# Fitting a nanobody to a bacterial putative protease

This site on a bacterial putative protease poses a mixed chemical problem. Tryptophans and aliphatic side chains lie among lysines, across both strands and loops, so a binder must cover greasy surface while accommodating positive charges and exposed backbone.

Target sequence: MDKQTEGTVVSVKKQWWLKVNTKMLRMGPLDGTTFPHIAKVKYSVDGTEYSKLVWINAGHPVPKVGDTVHVRYRSDKPKKAKVL

Starting nanobody (VHH): QVQLVESGGGVVQPGRSLRLSCAASGFTYIVIYMGWYRQAPGKQRELVARIYSGNGGTNYADSVKGRFTISRDNSKNTMYLQMNSLKPEDTAVYYCAALEFDDDYGLKFHWGQGTQVTVSS

This is the structural model for those sequences.
């Protein structure tokens, strides 16, 4: 059964080697950067801390450290989770 | 298990064209991009072209811009490299590559076995 909790962004790392040509994307409605990012999110379930990595495509909003996000997890295996 | 199988290499004269194919299977996680790398004798492996799975964006090495075109057929899970106006300096082993992202462990590269492209008079 899936449950939800709040997680916190604890790191955000730009992937400098993965520059994407987003020039056409910047002319559209999407705001973005030329680089993708990996965010790390921590969340707690029943007193146990877990973490997940999140891929953020170039051209998509980049979260800040400290941001609150929602996490959906399996009640029988809280490590099996997705950041929403 | 991820498998990347290249085909389409060969020996051609300068100015001619080749089309490389990469058949992909076995991905479990999010594929960030697929691409082509090449390695000439005595040189380091270098990026030739890549295509992102999300927005279809592409990157090319400066040495191949305007001559090479990367594309992907998602229905066949196959990536292509159209190589036009080939030059002797394009001679190399060409490798299909894929970058996968796992939300527990991060980035993982996968490599094919390579296909030889030889451009000579």
């Amino acid at each position: 059964m899936d449950k939800q909790t709040e997680g916190t962004v604890v790191s955000v790392k730009k992937q400098w080697w993965l520059k994407v040509n987003t020039k056409m994307l910047r002319m559209g409605p999407l705001d973005g950067t030329t680089f993708p990012h990996i965010a790390k999110v921590k969340y707690s379930v029943d007193g146990t801390e877990y973490s997940k990595l999140v891929w953020i495509n170039a051209g998509h909003p980049v979260p800040k450290v400290g941001d609150t996000v929602h996490v959906r997890y399996r009640s029988d295996k809280p490590k099996k989770a997705k950041v929403l | 298990q991820v498998q990347l199988v290249e085909s389409g290499g060969g020996v051609v004269q300068p100015g001619r064209s080749l089309r490389l194919s990469c058949a992909a299977s076995g991905f479990t996680y999010i594929v960030i991009y697929m691409g082509w790398y090449r390695q000439a004798p005595g040189k380091q492996r270098e990026l030739v072209a890549r295509i992102y799975s999300g927005n279809g964006g592409t990157n090319y090495a400066d040495s191949v811009k305007g001559r090479f075109t990367i594309s992907r057929d998602n229905s066949k899970n196959t990536m292509y490299l159209q190589m036009n106006s080939l030059k002797p300096e394009d001679t190399a082993v060409y490798y299909c590559a894929a970058l996968e992202f796992d939300d527990d462990y991060g980035l993982k590269f996968h490599w094919g076995q390579g296909t030889q492209v030889t451009v000579s008079s």

Numbering runs sequentially along each chain, not by an antibody scheme. At the start, the binder's CDR3 lies against target Trp17, Ile38 and the strand from Lys52 to Trp55. CDR2 meets the target loop from Trp17 to Val20, and CDR1 touches both regions.

All structures and binding outcomes here are computed, and none is measured. Each mutant applies its edits to the current lead, the best binder so far.

## 1. Tyr33→Phe/Asp103→Ser

The takeaway for Tyr33→Phe/Asp103→Ser is that predicted binding improves. In CDR1, Phe33 still rests against target Leu18 without the hydroxyl. In CDR3, Ser103 gives up the aspartate's packing and salt bridge with target Lys52 but keeps the backbone hydrogen bond to target Leu53. Binder Leu107 also leaves target Trp17. These losses do not explain the gain. Both edits carry forward.

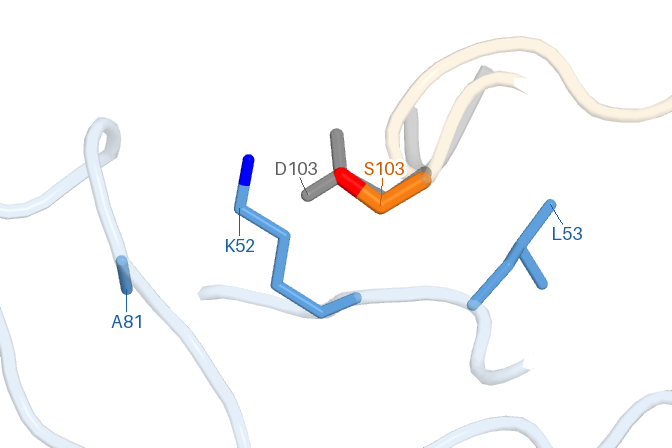
Asp103→Ser near target Lys52 and Leu53, with the old side chain gray, the new one orange and target residues blue. Each close-up shows one of several predicted models, with close polar atoms joined by dashes; the text follows the consensus of the predictions, so the two can differ.

## 2. Asp104→Ser/Phe109→Arg

Computed against the current lead, Asp104→Ser/Phe109→Arg is negative for binding. Ser104 replaces a salt bridge to target Lys52 with a hydrogen bond, and Arg109 only grazes target Trp17, where phenylalanine sat snugly. Either CDR3 change could be responsible, since one removes a charge pair and the other an aromatic contact.

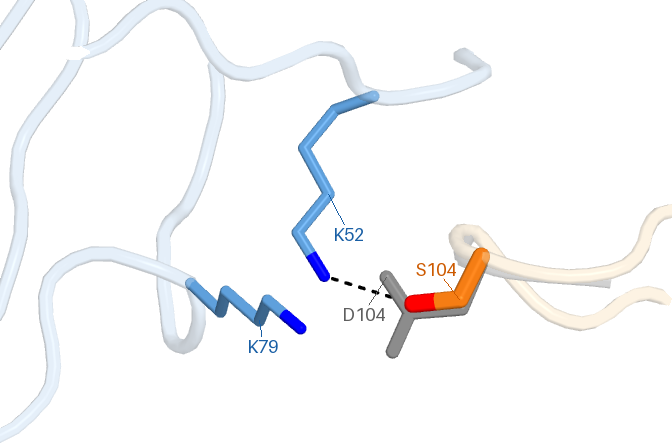
Asp104→Ser with target Lys52 and Lys79.

## 3. Gly57→Arg/Phe101→Ile

Carrying Gly57→Arg/Phe101→Ile, the nanobody is predicted to bind far worse than the current lead. Gly57 in CDR2 has no lasting target contact, whereas Phe101 in CDR3 nestles against target Ile38, Leu53, Val54 and Trp55. The mutant cannot be placed reliably. Losing that ring is a plausible cause, though the added arginine may contribute.

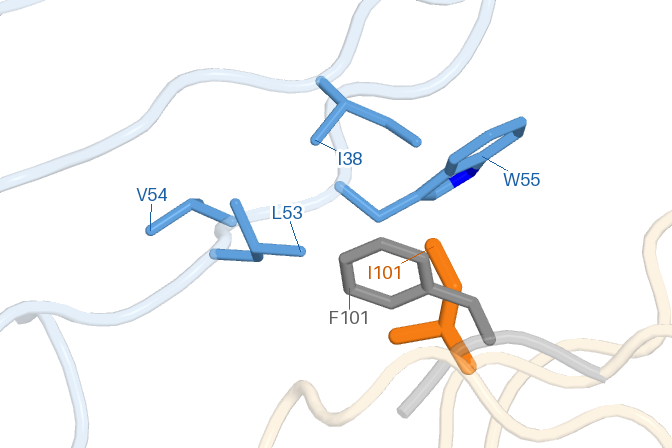
Phe101→Ile with target Ile38, Leu53, Val54 and Trp55.

## 4. Asn59→Thr/Phe101→Tyr

The Asn59→Thr/Phe101→Tyr mutant's engagement with the target is expected to fade sharply. In the current lead, Asn59 of CDR2 only brushes target Lys19, while Phe101 occupies the hydrophobic strand patch. No dependable bound structure emerges after the edits. Tyrosine's hydroxyl may lack room or a polar partner there, but its effect is not isolated.

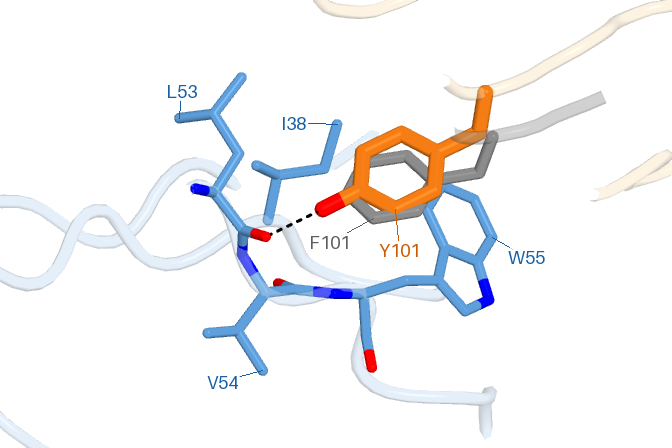
Phe101→Tyr beside target Ile38 and Leu53 through Trp55.

## 5. Thr58→Asp/Phe101→Ile

For Thr58→Asp/Phe101→Ile, the takeaway is that modelled binding deteriorates greatly. Thr58 in CDR2 has no steady contact to lose, and the mutant's placement is uncertain. Ile101 has now fared badly with different companions, suggesting that a smaller, branched side chain cannot replace the flat ring against the target strands.

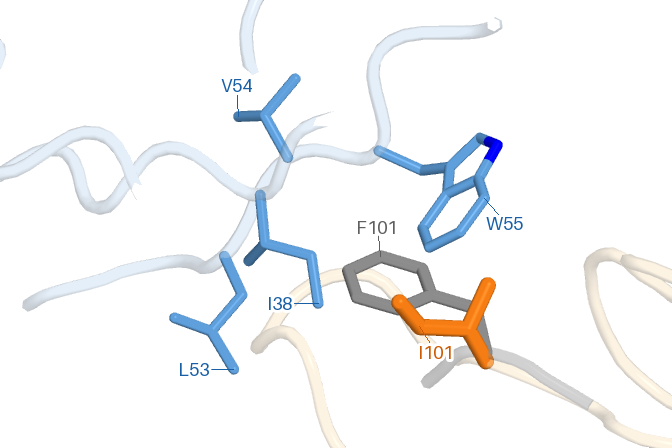
Phe101→Ile, with the mutant laid onto the earlier design's pose, beside target Ile38 and Leu53 through Trp55.

## 6. Ser103→Phe/Leu107→Trp

Against the current lead, Ser103→Phe/Leu107→Trp computes as strongly negative for binding. Before these CDR3 edits, Ser103 pairs its backbone with target Leu53, and Leu107 leans on target Ile38 and Trp55. Afterward, the complex has no trustworthy arrangement. Either bulky ring might crowd the loop away from the strand.

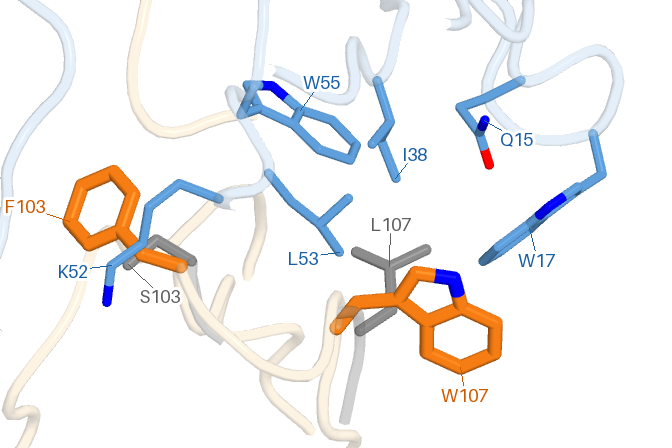
Ser103→Phe/Leu107→Trp near target Trp17, Ile38, Leu53 and Trp55.

## 7. Ile32→Trp/Tyr52→Phe

With Ile32→Trp/Tyr52→Phe, the nanobody is expected to bind much worse than the current lead. There, Ile32 in CDR1 contacts target Trp55, and Tyr52 in CDR2 hydrogen-bonds to the backbone of target Lys19. The mutant finds no convincing placement. Added bulk at 32 or the missing hydroxyl at 52 could be responsible, and this pair cannot separate them.

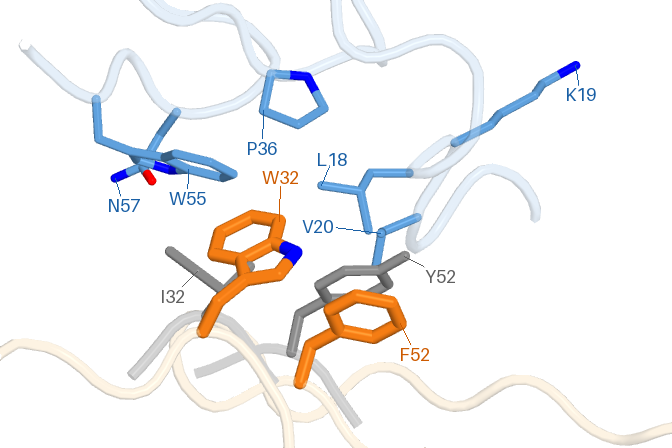
Ile32→Trp/Tyr52→Phe near target Leu18, Lys19, Val20 and Trp55.

## 8. Tyr52→Phe/Gly57→Ala

The Tyr52→Phe/Gly57→Ala mutant's predicted engagement with the target intensifies. Phe52 trades the hydrogen bond to target Lys19 for nonpolar contact with target Leu18 and Val20. Ala57 lightly touches target Val20 and Asn21, where glycine made no steady contact. This loop seems to suit hydrophobic partners, although neither edit is isolated. Both carry forward, and Trp32 becomes the likelier culprit in mutant 7.

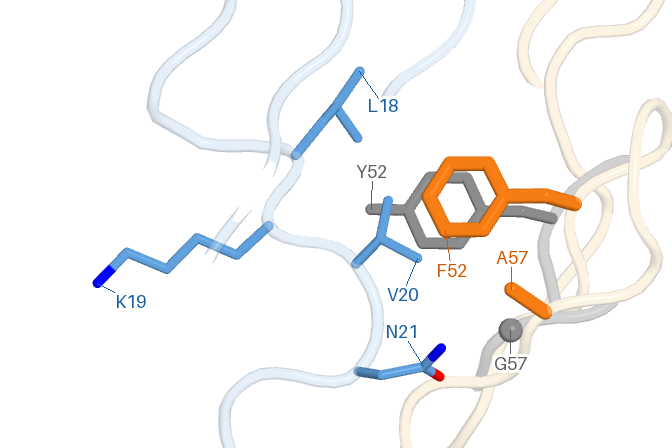
Tyr52→Phe/Gly57→Ala along target Leu18 through Asn21.

## 9. Leu99→Ile/Phe101→Met

The takeaway for Leu99→Ile/Phe101→Met is a large deterioration in predicted binding. In the current lead's CDR3, Leu99 meets target Trp17 and Phe101 covers the strand patch. The mutant's contacts cannot be assigned with confidence. Both replacements remain hydrophobic, so shape probably matters as well: isoleucine branches closer to the backbone, and methionine is flexible where phenylalanine is flat and rigid.

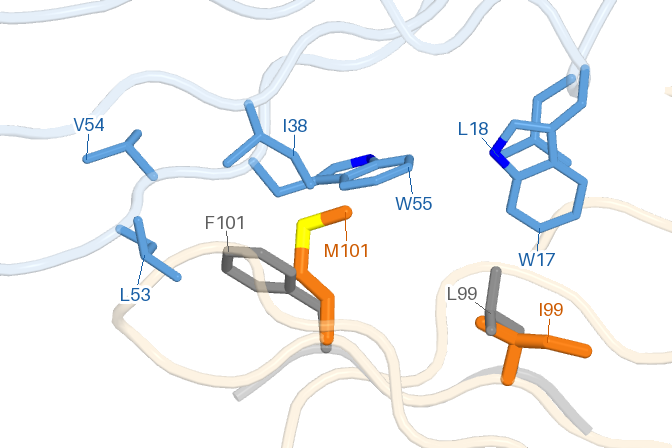
Leu99→Ile/Phe101→Met, laid onto the earlier design's pose, near target Trp17, Ile38 and Trp55.

## 10. Ile32→Leu/Phe109→Met

Computed against the current lead, Ile32→Leu/Phe109→Met is heavily negative for binding. Leu32 preserves isoleucine's contact with target Trp55, but Met109 loses phenylalanine's hold on target Trp17. That is the visible loss, though it may not explain so large a drop.

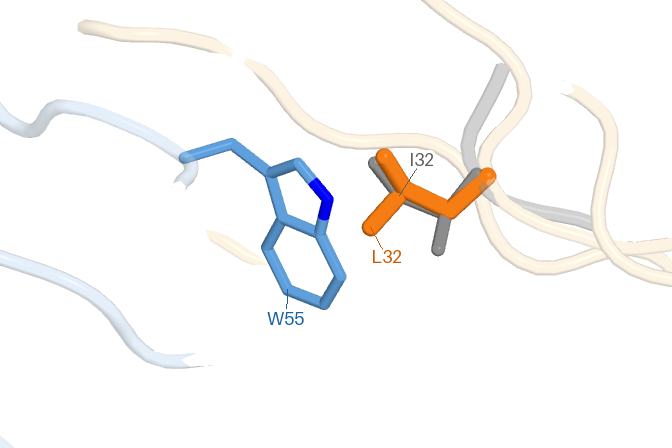
Ile32→Leu beside target Trp55.

## 11. Phe109→Asp

Carrying Phe109→Asp alone, the nanobody is modelled to bind worse than the current lead. The small, charged aspartate loses contact with target Trp17, and binder Leu107 picks up that tryptophan without making up the difference. This supports an aromatic ring at 109. The milder decline also hints that Leu32 contributes to the drop in mutant 10.

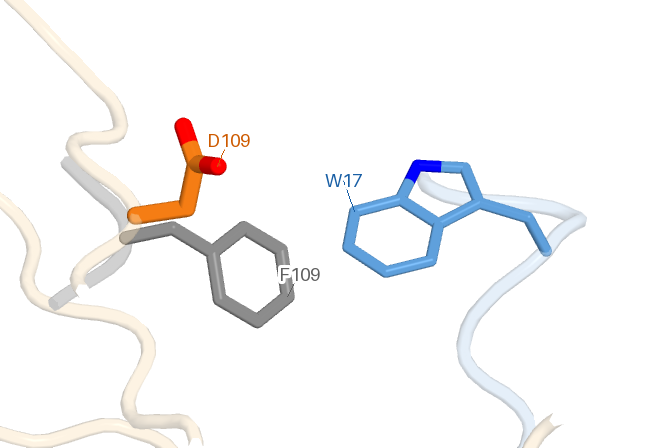
Phe109→Asp beside target Trp17.

## 12. Phe101→Ile/Ser103→Gly

The Phe101→Ile/Ser103→Gly mutant's computed engagement fades steeply. The edits remove the ring from the strand patch and alter the residue whose backbone bonds to target Leu53, leaving no reliable bound model. Glycine could still form that bond but may loosen CDR3. The result matches the other mutants bearing Ile101.

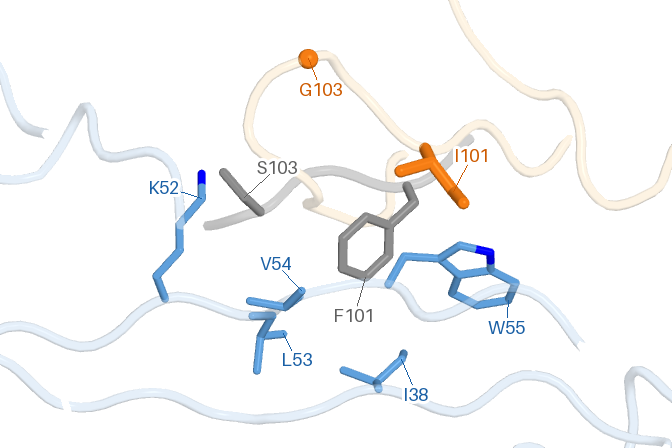
Phe101→Ile/Ser103→Gly with target Ile38 and Lys52 through Trp55.

## 13. Ala57→Ser/Phe109→Asp

For Ala57→Ser/Phe109→Asp, the upshot is that predicted binding deteriorates. Ser57 still skims target Val20 but no longer reaches target Asn21, while Asp109 again loses target Trp17. Asp109 alone gives a similar outcome, so little can be concluded about the serine.

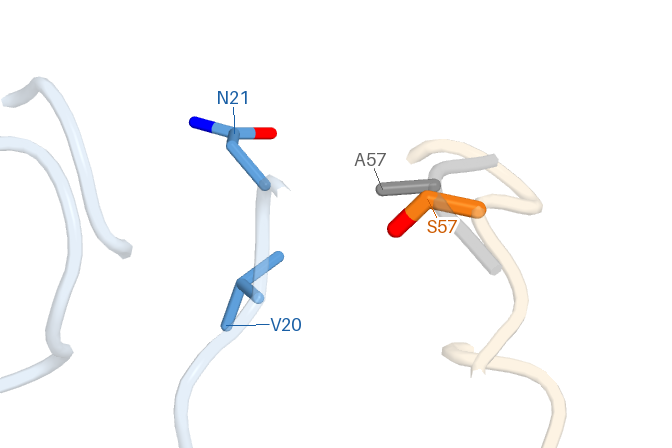
Ala57→Ser near target Val20 and Asn21.

## 14. Phe33→Gly/Arg50→Tyr

Relative to the current lead, the computed outcome of Phe33→Gly/Arg50→Tyr is negative for binding. Gly33 forfeits the ring's contacts with target Trp17 and Leu18. In CDR2, Tyr50 lies against target Leu18 but lacks arginine's hydrogen bond to the target Trp17 backbone. Binder Leu107 gains contact with that tryptophan, yet the new packing apparently cannot repay the losses.

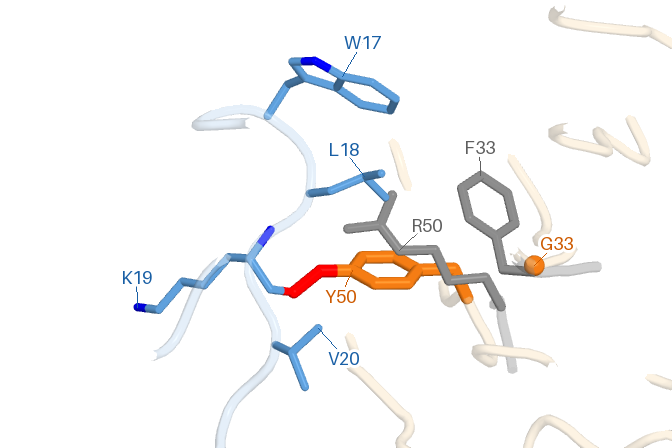
Phe33→Gly/Arg50→Tyr along target Trp17 through Val20.

## 15. Phe52→Tyr/Asp104→Ile

With Phe52→Tyr/Asp104→Ile, the nanobody is predicted to bind worse than the current lead. Tyr52 keeps the ring against target Leu18 and Val20. Ile104 exchanges the salt bridge to target Lys52 for packing against target Lys79, and binder Ser103 gains a hydrogen bond to target Lys52. As in mutant 2, the lost charge pair is a reasonable suspect, but the restored hydroxyl may also matter.

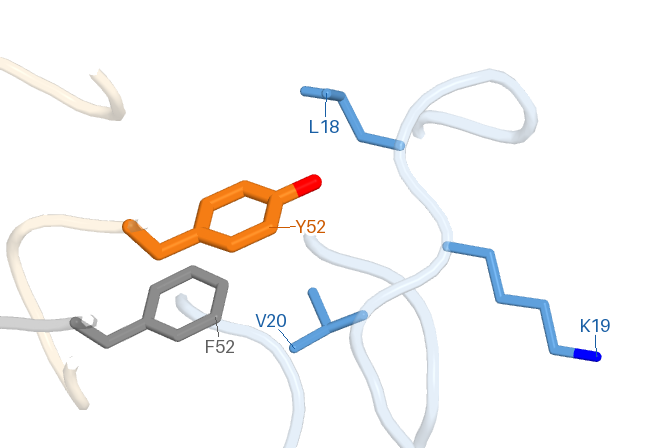
Phe52→Tyr with target Leu18, Lys19 and Val20.

## 16. Ile32→Trp

The Ile32→Trp mutant's engagement is expected to fade drastically. Isoleucine sits against target Trp55, and this edit alone leaves the nanobody without a credible docked position. The large indole probably does not fit. That would be enough to account for mutant 7.

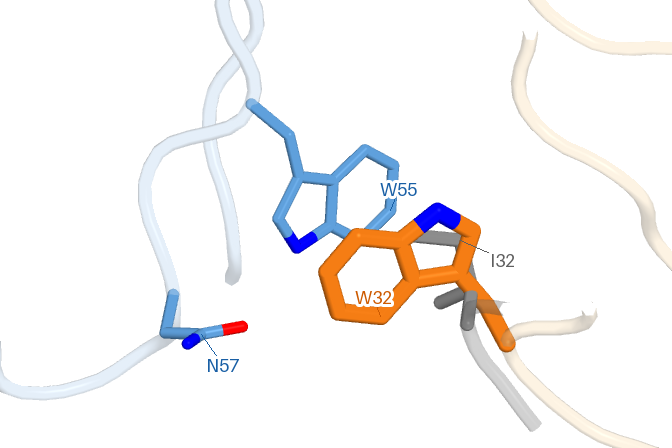
Ile32→Trp near target Trp55 and Asn57.

## 17. Thr58→Pro/Phe101→Trp

The takeaway for Thr58→Pro/Phe101→Trp is that modelled binding deteriorates severely. Trp101 reaches the same strand residues as phenylalanine, while Pro58 loses a faint touch on target Asn21. Binder Leu107 trades target Ile38 for Trp17, and binder Asp104 gains a salt bridge to target Lys80. These contacts do not readily explain the size of the drop. The larger ring may displace CDR3, or proline may distort CDR2.

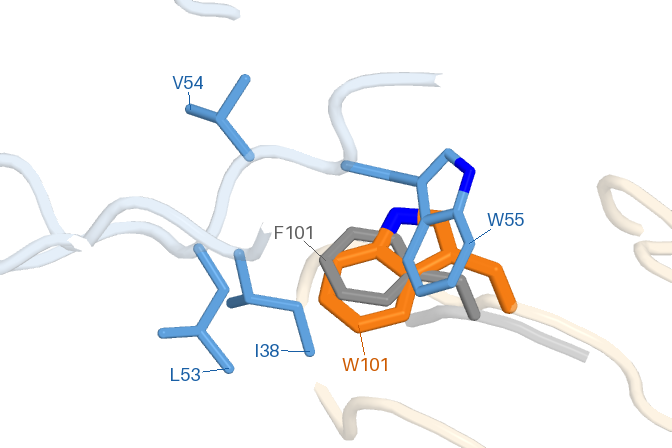
Phe101→Trp with target Ile38, Leu53, Val54 and Trp55.

## 18. Ile30→Leu

Computed against the current lead, Ile30→Leu is positive for binding. Ile30 in CDR1 has no persistent target contact, whereas Leu30 settles against target Trp55. Moving the branch one carbon outward probably lets the side chain reach the indole without adding bulk. The edit stands alone, so it earns the credit, and it is kept.

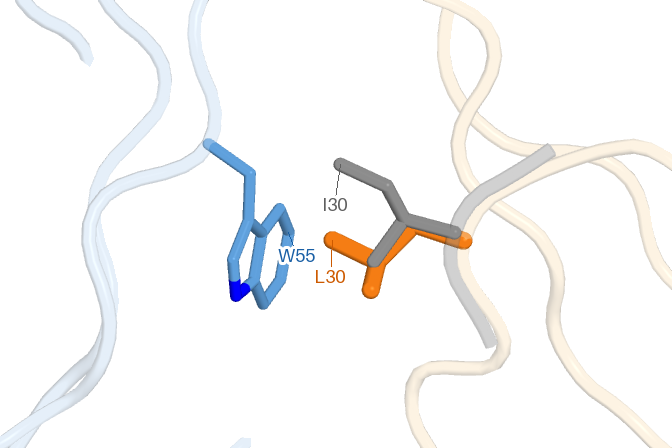
Ile30→Leu beside target Trp55.

## What this target wants

The best design overall is mutant 18, carrying Ile30→Leu/Tyr33→Phe/Tyr52→Phe/Gly57→Ala/Asp103→Ser. It is predicted to bind far better than the starting nanobody, with a confidently modelled interface.

Final sequence: QVQLVESGGGVVQPGRSLRLSCAASGFTYLVIFMGWYRQAPGKQRELVARIFSGNGATNYADSVKGRFTISRDNSKNTMYLQMNSLKPEDTAVYYCAALEFDSDYGLKFHWGQGTQVTVSS

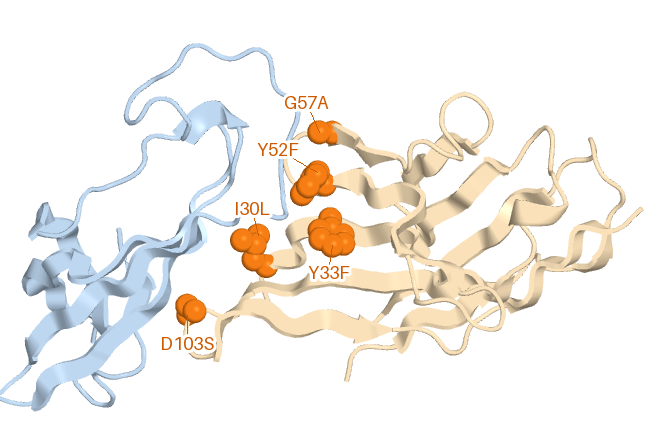
The whole final complex, with the target pale blue, the binder pale orange and side chains that differ from the start as orange spheres.

The predictions favor closely fitted hydrophobic side chains. On the strands, binder Phe101 covers target Ile38 and Leu53 through Trp55, while binder Leu30, Ile32 and Leu107 add aliphatic contact around that tryptophan. On the loop, binder Phe33, Leu99 and Phe109 meet target Trp17, and binder Phe52 covers target Leu18 and Val20, with a small alanine nearby at 57.

The favored polar contacts run from binder Arg50 to the target Trp17 backbone, from the binder Ser103 backbone to target Leu53, and from negatively charged binder Asp104 to target Lys52.

The clearest things to avoid in the binder are tryptophan at 32 and aspartate at 109, each unfavorable alone. Every mutant replacing Phe101 is predicted to bind far worse, though each carries a second edit. Paired edits also caution against enlarging 103 and 107, neutralizing 104, or giving up Phe33 and Arg50. Overall, the predictions favor modest adjustments around an intact aromatic core.